Mutating a nanobody against an actinomycete alpha-1,6-glucosidase domain

The nanobody covered a surface formed by a short helix rich in small nonpolar residues, an adjoining strand, a loop bearing arginine and tryptophan, and one side of a helix near the N-terminus. This surface belonged to an alpha-1,6-glucosidase domain-containing protein from Actinomycetes, of which the sequence below may be only one domain. All structures and effects on binding described here were inferred by computation, not observed in experiments.

Target: MDAARARYGELLRIRASSPAFALGTLEEVQRRLSFPDSAEGVITMHVDTEGLDPRWRSVTVVFNATPAEHTQAMPSPAGREVALHPVQAGSADPVVRTASADRATGTLTVPARTVAVFVGV

Starting nanobody: QVQLAESGGGLVQPGGSLRLSCSASGGSVRILEMGWYRQAPGKQRELVASIIIVLNDRTNYADSVKGRFTISRDNVEKRVYLEMNNLKPEDTAVYYCNALTPEGDYWGQGTQVTVSS

A model of the two together, with the target as the first chain:
């Protein structure tokens, strides 16, 4: 199985596992969903999942479409601790496993041409 | 396929202690995270504690149990424990073991914990 197929399978499992990716009303979207400022070729999507997801307090997805590693400022400090989603921390693709959150610097690091999912506790 | 078996639930007085155990068997699938969830009657299932094995055993706790409960695993990594101390009536619930794998979540059948005088 090649790395691209494994990445898609992992992302699909993450999407299926959380109500963050299926907000049902405009009110919930307006309350929970935001798109923090990002560089050209990068999209950062943040979802406040307090009271919605039994596992996580927030979910942040960084879509890095650029050919270089990207460093993204963490969304609002309302989250306590942030980590790479466990499915990706155990990814079959070693490049995906290098995505990281650094609380000391307040940054998320995402490899070139990689979608990384981070979770708040 | 992963099969989870919980044990250690029961009836205990307020202020008492219990130790829950969960073993995982079957399959050769890598386990990424293990944890304990609970569900009281009329309430939604909630996280109690988890240990993220692939993140160097990083632990997470619900605010309501911090300082009272401790999650751990043995060196075999397919068994997890929940030490529950200073138990309160609001800790009464069915406690479920959970294992996250690359193929998805697996759940145990649950063990009842009742804190009552």
């Amino acid at each position: 199985m090649d790395a691209a197929r494994a990445r898609y399978g992992e992302l699909l499992r993450i999407r299926a596992s959380s109500p963050a990716f299926a907000l049902g009303t405009l009110e919930e979207v307006q309350r929970r969903l935001s798109f923090p400022d990002s560089a050209e070729g990068v999209i950062t999507m943040h979802v406040d999942t307090e009271g919605l997801d039994p596992r996580w307090r927030s979910v942040t997805v960084v879509f890095n479409a650029t050919p270089a590693e990207h460093t993204q400022a963490m969304p609002s400090p309302a989250g306590r601790e942030v980590a790479l989603h466990p499915v990706q921390a155990g990814s079959a693709d070693p490049v995906v496993r290098t995505a990281s959150a650094d609380r000391a610097t307040g940054t998320l690091t995402v490899p070139a041409r990689t979608v990384a999912v981070f979770v708040g506790v | 396929q992963v099969q989870l078996a919980e044990s250690g639930g029961g009836l205990v007085q307020p202020g008492g202690s219990l130790r829950l155990s969960c073993s995982a068997s079957g399959g050769s699938v890598r386990i990424l995270e293990m944890g304990w969830y609970r569900q009281a009657p009329g309430k939604q299932r909630e996280l109690v504690a988890s240990i993220i094995i692939v993140l160097n055993d990083r632990t997470n706790y619900a605010d309501s149990v911090k300082g009272r409960f401790t999650i751990s695993r043995d060196n075999v990594e397919k068994r997890v424990y929940l030490e529950m101390n200073n138990l309160k009536p609001e800790d009464t619930a069915v406690y479920y073991c959970n294992a996250l794998t690359p193929e998805g979540d697996y759940w145990g059948q649950g063990t009842q914990v009742t804190v009552s005088s």

Residues were numbered sequentially along each chain, without an antibody numbering scheme. Every mutation was in the nanobody, and each design was built from and compared with the incumbent, the best design up to that point.

1. With I52N in CDR2 and G104A in CDR3, the design came out behind in the prediction. I52 had rested against target P86, while G104 had only grazed target R13. The variant could not be placed reliably on the target. A polar amide may have suited the proline ring less well than isoleucine, though the alanine could also have contributed. The starting design remained the incumbent.

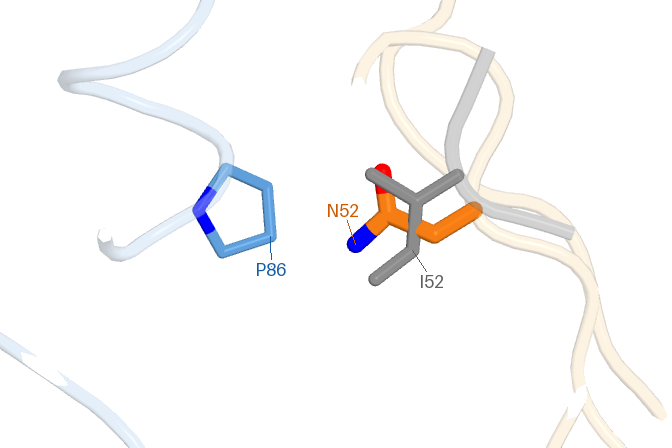
I52N beside target P86, with the old side chain in gray, the new one in orange and target residues in blue. Throughout, dashed lines are the polar contacts of just the one model drawn; a bond that most other predictions lack is treated as absent in the text.

2. E33N in CDR1 and P102L in CDR3 made a far better predicted binder. E33 had scarcely reached target R55, W56 and P86, whereas N33 packed against P86. L102 kept the proline's backbone hydrogen bond to target R13 and added packing on V87. Binder L32 gained contact with P86 and T101 a backbone hydrogen bond to R13, while Y37 and N98 lost their hydrogen bonds to R55, Y37 packing on it instead. Fuller coverage of the nonpolar P86–V87 patch plausibly outweighed those losses. Both mutations were carried forward.

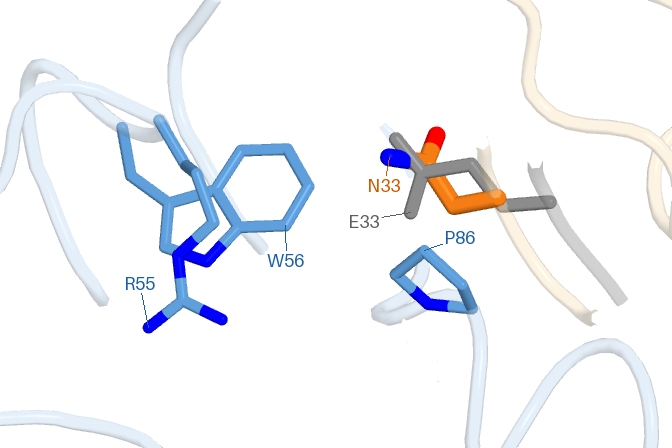
E33N with target R55, W56 and P86.

3. The CDR3 mutations L102Y and D105K greatly reduced predicted binding. In the incumbent, L102 lay on target V87 and D105 formed salt bridges with target R13 and R55. No dependable model of the new complex emerged. Lysine would have brought a positive charge between the arginines, and tyrosine may have been too bulky beside V87.

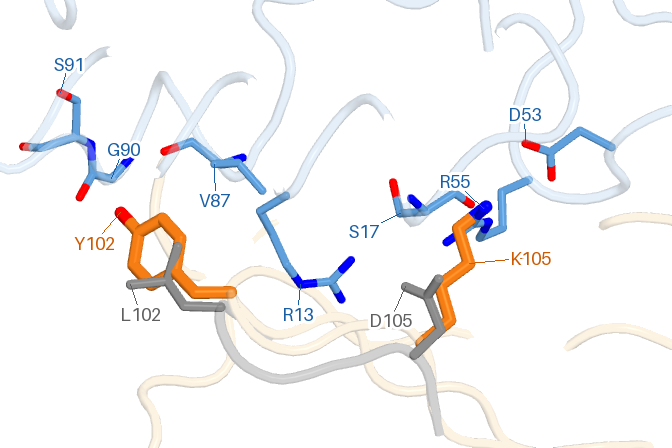
L102Y and D105K, overlaid on the earlier pose, near target R13, R55 and V87.

4. The design carrying R30N in CDR1 and N98W in CDR3 ranked far lower. R30 had hydrogen-bonded to the backbone of target G90, and N98 had been at the margin of target R55. The variant's position was uncertain. Asparagine was perhaps too short to reach G90, or the large indole may have crowded the base of CDR3.

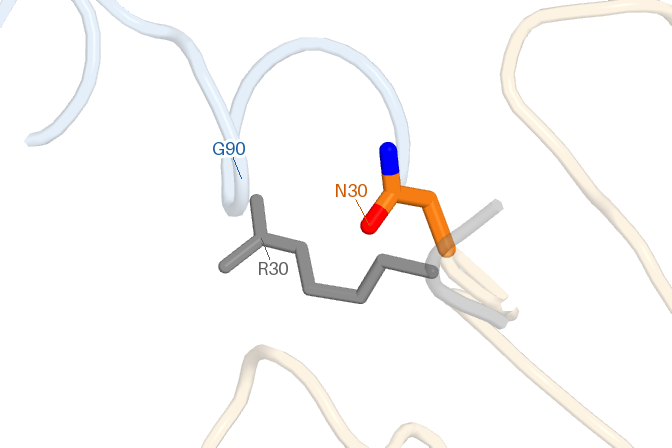
R30N, overlaid on the earlier pose, beside target G90.

5. Combining N33I in CDR1 with D105N in CDR3 gave a much poorer predicted binder. N33 had packed on target P86, and D105 had paired with target R13 and R55; no reliable arrangement replaced these contacts. Since isoleucine is ordinarily a reasonable partner for proline, the lost negative charge seemed the likelier cause.

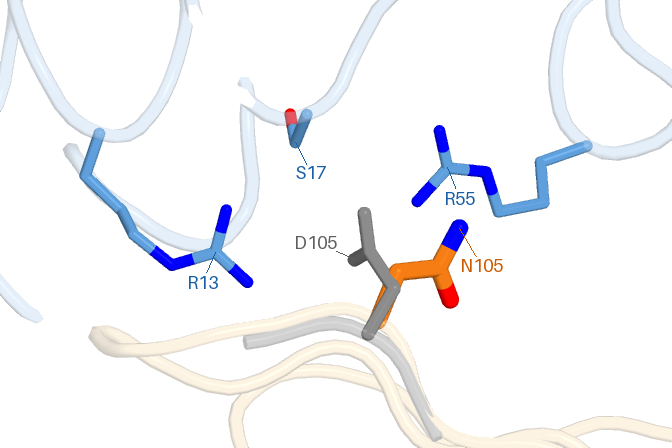
D105N, overlaid on the earlier pose, with target R13, S17 and R55.

6. With N98K and D105N, both in CDR3, the nanobody was predicted to bind far more weakly. It had no well-defined position on the target. The mutations removed the aspartate that bridged target R13 and R55 and put a lysine where N98 had just brushed R55. Both made the loop more positive, probably a poor match for an arginine-bearing surface.

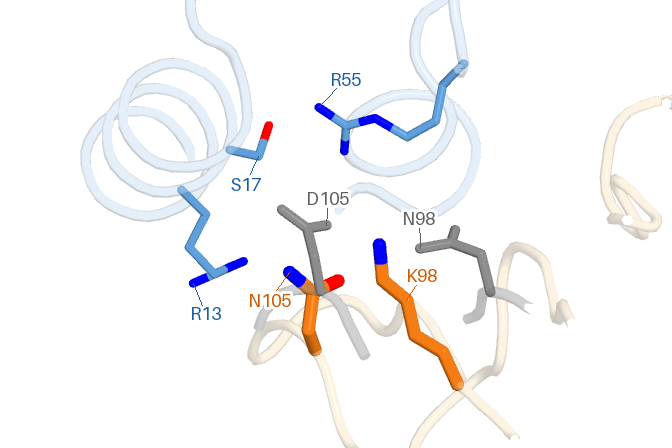
D105N and N98K near target R13, S17 and R55.

7. L32R in CDR1 and R58W in CDR2 left the design far behind in the prediction. L32 had covered target P86 and V87, while R58 had made a salt bridge with target E81 and a hydrogen bond to the V82 backbone. The variant could not be docked with confidence. Either a charge on the nonpolar patch or an uncharged ring opposite E81 could have accounted for this.

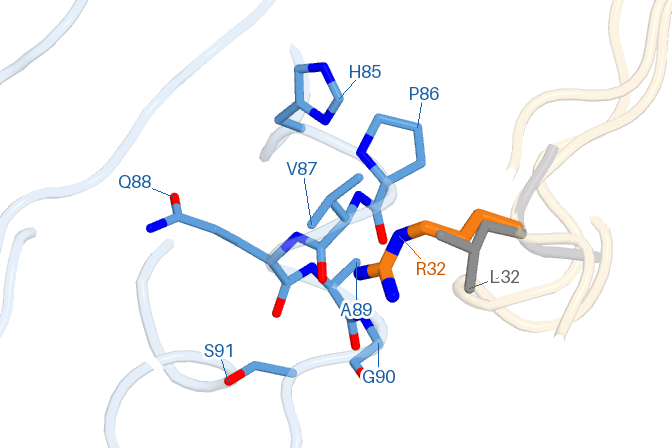
L32R, overlaid on the earlier pose, with target residues H85 to S91.

8. Predicted binding fell sharply with R30I in CDR1 and R58S in CDR2. The arginines had reached target G90 and the E81–V82 strand, respectively, and without them no credible complex was obtained. Isoleucine has no side-chain hydrogen-bond donor and serine is short and neutral, so neither was likely to reproduce those interactions.

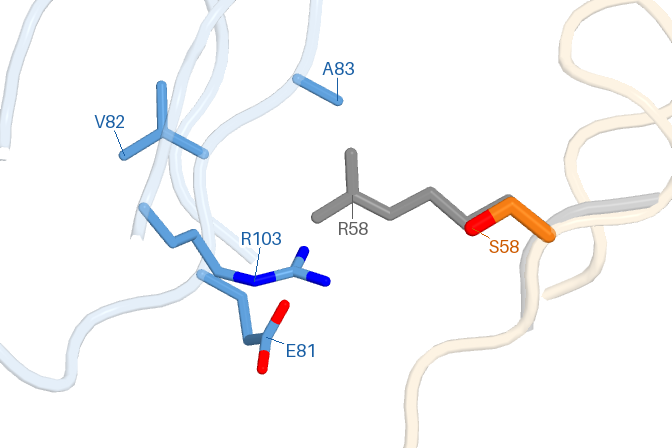
R58S, overlaid on the earlier pose, near target E81, V82 and A83.

9. The CDR3 pair L100M and G104D came out ahead in the prediction. L100 had packed on target P86, and the longer, more flexible M100 reached W56 as well. D104 preserved the glycine's backbone hydrogen bond to target R13, while binder W107 lost its contact with target P54. The wider nonpolar contact may have helped, as may an acid near R13, although D104 formed no salt bridge. This design became the incumbent.

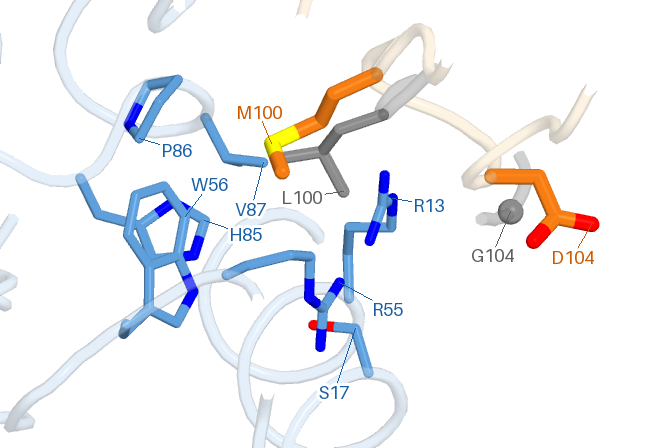
L100M and G104D with target R13, W56, P86 and neighboring residues.

10. V54L and R58K, both in CDR2, produced a far poorer predicted binder. Binder V54 had fitted against target P86, A89 and G90, and R58 had engaged E81, V82 and A83. Although both mutations were conservative, the variant found no convincing placement. Leucine may have been too large for that shallow surface, or lysine unable to match the spread of hydrogen-bond donors on arginine.

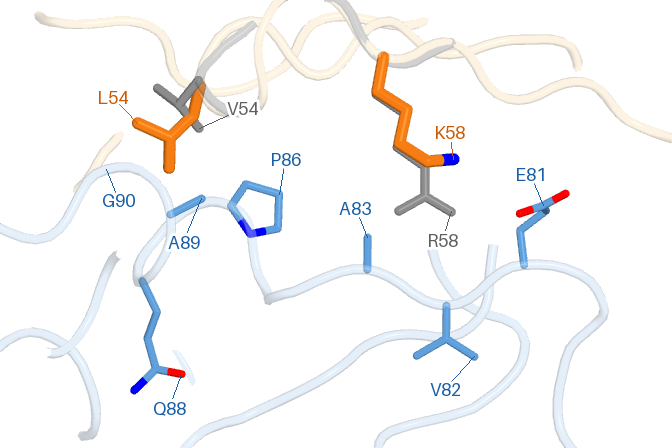
V54L and R58K, overlaid on the earlier pose, near target E81, V82, P86, A89 and G90.

11. Introducing L32G in CDR1 and L102I in CDR3 ranked the design much lower. Both leucines had packed on target V87, and L32 on P86 too. The resulting complex was too uncertain to interpret. Glycine removed one side chain altogether and isoleucine moved the other's branch closer to the backbone, which together may have left the patch poorly covered.

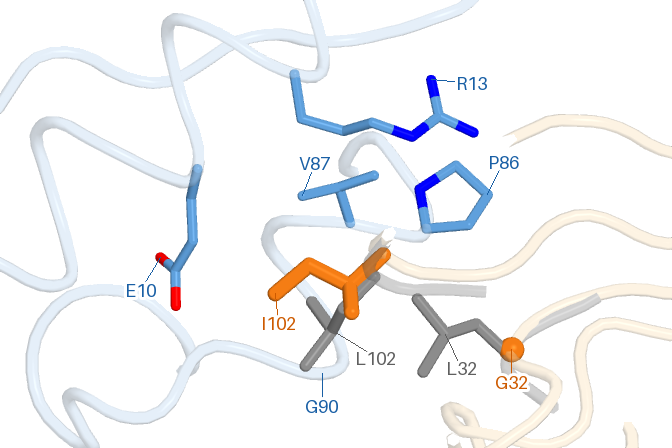
L102I and L32G with target R13, P86 and V87.

12. With N33Y in CDR1 and E103Q in CDR3, predicted binding was improved. Where N33 had packed only on target P86, Y33 extended across R55, W56 and P86, and binder M100 gained contact with R55 and V87. Position 103 remained at the fringe of target R13. The contacts pointed to the broad aromatic ring as the likelier source of the gain, though it was not tested alone. The new incumbent carried both mutations.

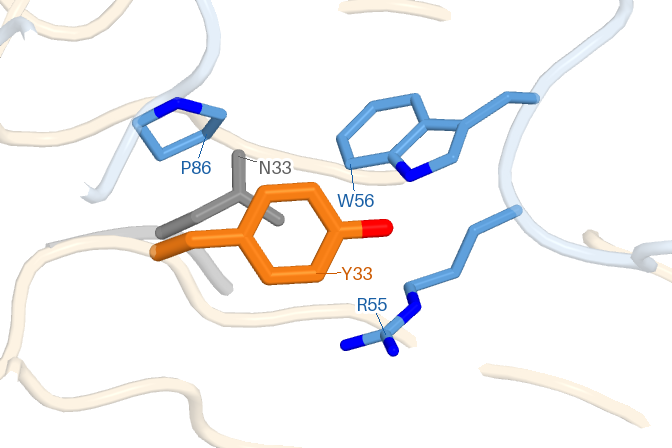
N33Y with target R55, W56 and P86.

13. The adjacent CDR3 mutations T101I and L102H were predicted to make the nanobody bind much more weakly. Both positions kept their backbone hydrogen bonds to target R13, and binder Q103 added one. However, H102 did not pack on target V87 as leucine had, and M100 also lost that contact. Backbone bonding apparently could not make up for exposing the valine.

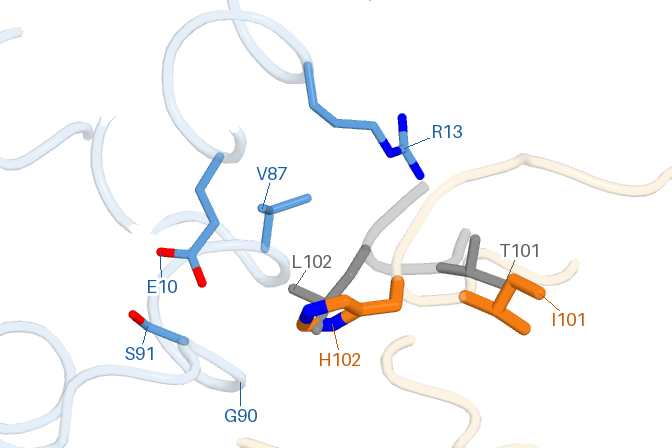
L102H and T101I near target E10, R13 and V87.

14. R30K in CDR1 together with D105T in CDR3 came out far behind in the prediction. K30 made no persistent contact in place of the arginine's hydrogen bond to target G90. T105 hydrogen-bonded to target R13, but the salt bridges to R13 and R55 were gone. Binder Y33 and M100 also lost their packing on R55, and L32 its packing on V87, suggesting that the aspartate had helped hold R55 in position.

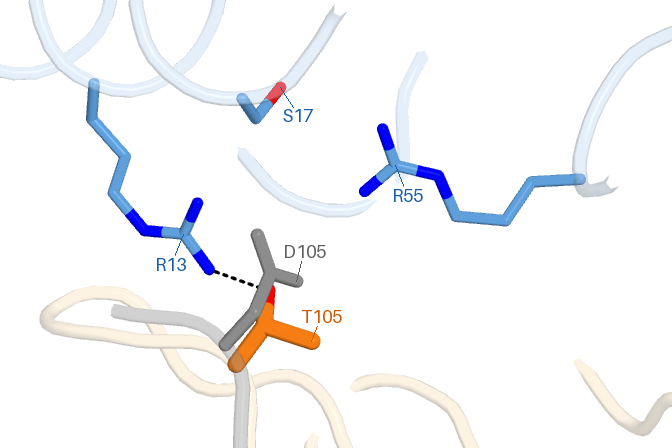
D105T with target R13, S17 and R55.

15. A design with R58D in CDR2 and D105S in CDR3 ranked far lower. R58 had paired with target E81, and D105 with target R13 and R55. No trustworthy binding geometry was found for the variant. D58 would have faced a like charge and serine could not balance the arginines, so charge complementarity was probably lost at both sites.

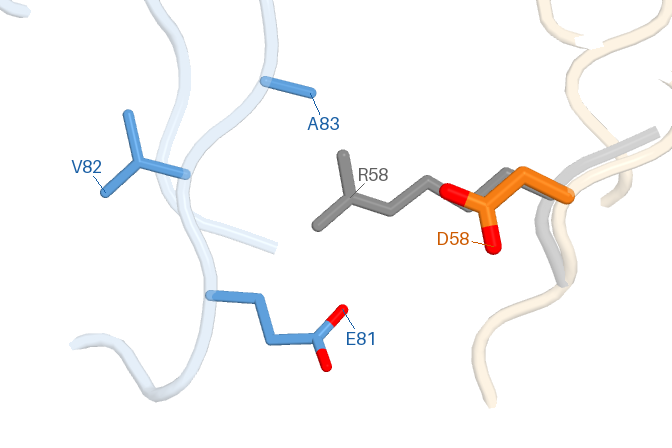
R58D, overlaid on the earlier pose, near target E81, V82 and A83.

16. Pairing R30K in CDR1 with D105N in CDR3 greatly reduced predicted binding. As in design 14, K30 lost the link to target G90, residue 105 kept only a hydrogen bond to target R13, and Y33 and M100 ceased to pack on target R55. Binder R58 also came close to the like-charged target R103. Asparagine's failure to preserve the contacts around R55, despite its similar shape, suggested a need for aspartate's charge, although R30K may have shared in the decline.

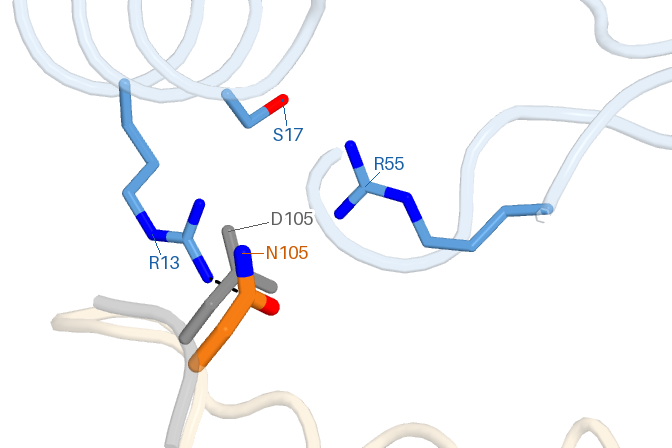
D105N with target R13, S17 and R55.

17. With M100D and D104Q in CDR3, the nanobody was a much poorer predicted binder. M100 had lain against target R55, W56, P86 and V87, and D104 had bonded to R13 through its backbone. The variant could not be positioned with any certainty. Even with R55 nearby, a carboxylate was probably costly to bury in this largely nonpolar site; the loss of charge at 104 may have added to the effect.

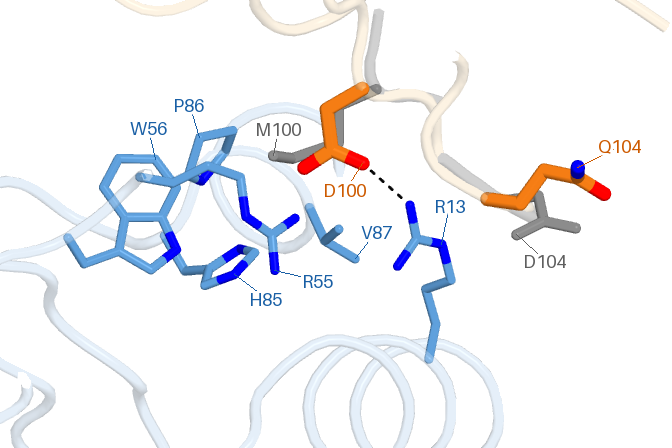
M100D and D104Q with target R13, R55, W56, P86 and V87.

18. Y33I in CDR1 and D104A in CDR3 placed the design far behind in the prediction. I33 still packed on target W56 and P86 but no longer on R55, while A104 retained the backbone hydrogen bond to R13. Binder L47 gained contact with target P54, but binder R30, Y37 and L55 lost theirs with G90, R55 and A89, respectively. The smaller side chain at 33 may have let the nanobody shift, though removing the acid near R13 could also have mattered.

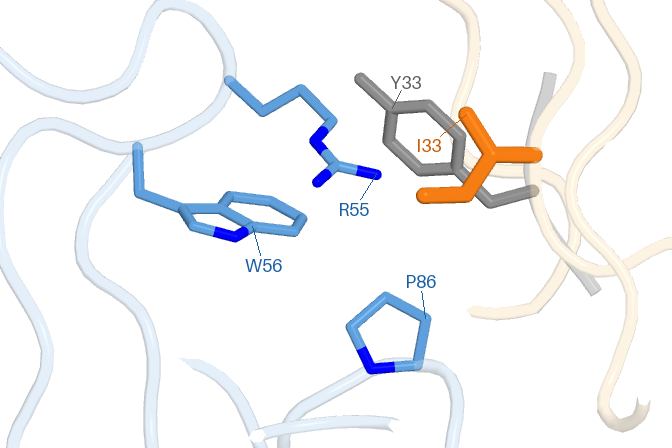
Y33I with target R55, W56 and P86.

Design 12 was the best overall. It differed from the start by E33Y, L100M, P102L, E103Q and G104D, ranked far higher, and had a confidently predicted interface.

Final nanobody: QVQLAESGGGLVQPGGSLRLSCSASGGSVRILYMGWYRQAPGKQRELVASIIIVLNDRTNYADSVKGRFTISRDNVEKRVYLEMNNLKPEDTAVYYCNAMTLQDDYWGQGTQVTVSS

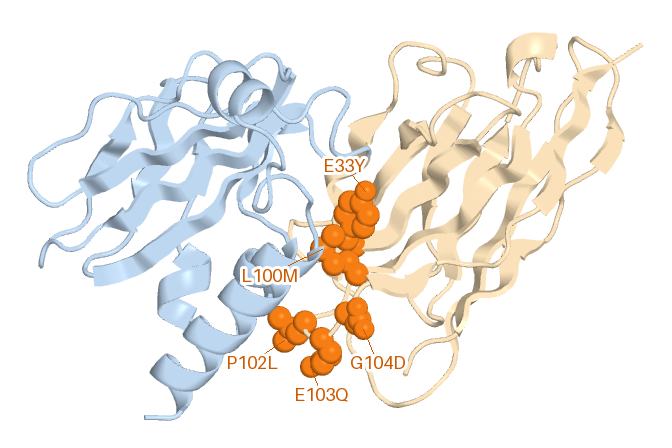
The final complex, with the target in pale blue, the nanobody in pale orange and the side chains that differ from the start as orange spheres.

Because mutations always came in pairs, the preferences at individual positions remained inferences. The predictions favored close, largely nonpolar coverage of target P86 and V87, extending to W56 and the side chain of R55. On the binder, this meant leucine at 32 and 102, a broad aromatic residue at 33 and a long, flexible hydrophobic one at 100. I52, V54 and L55 completed the coverage of target P86 and A89, with framework Y37 on target P54 and R55.

Around this center, the predictions favored an aspartate at binder position 105 between target R13 and R55, and arginines at 58 and 30 to reach the E81–V82 strand and the G90 backbone. Binder residues 101, 102 and 104 held R13 through their backbones. Designs ranked lower when they neutralized or reversed the charge at 105, replaced either arginine, even with lysine, or put charged, polar or very small residues at 32, 52, 100 or 102. Those were the changes to avoid on this surface.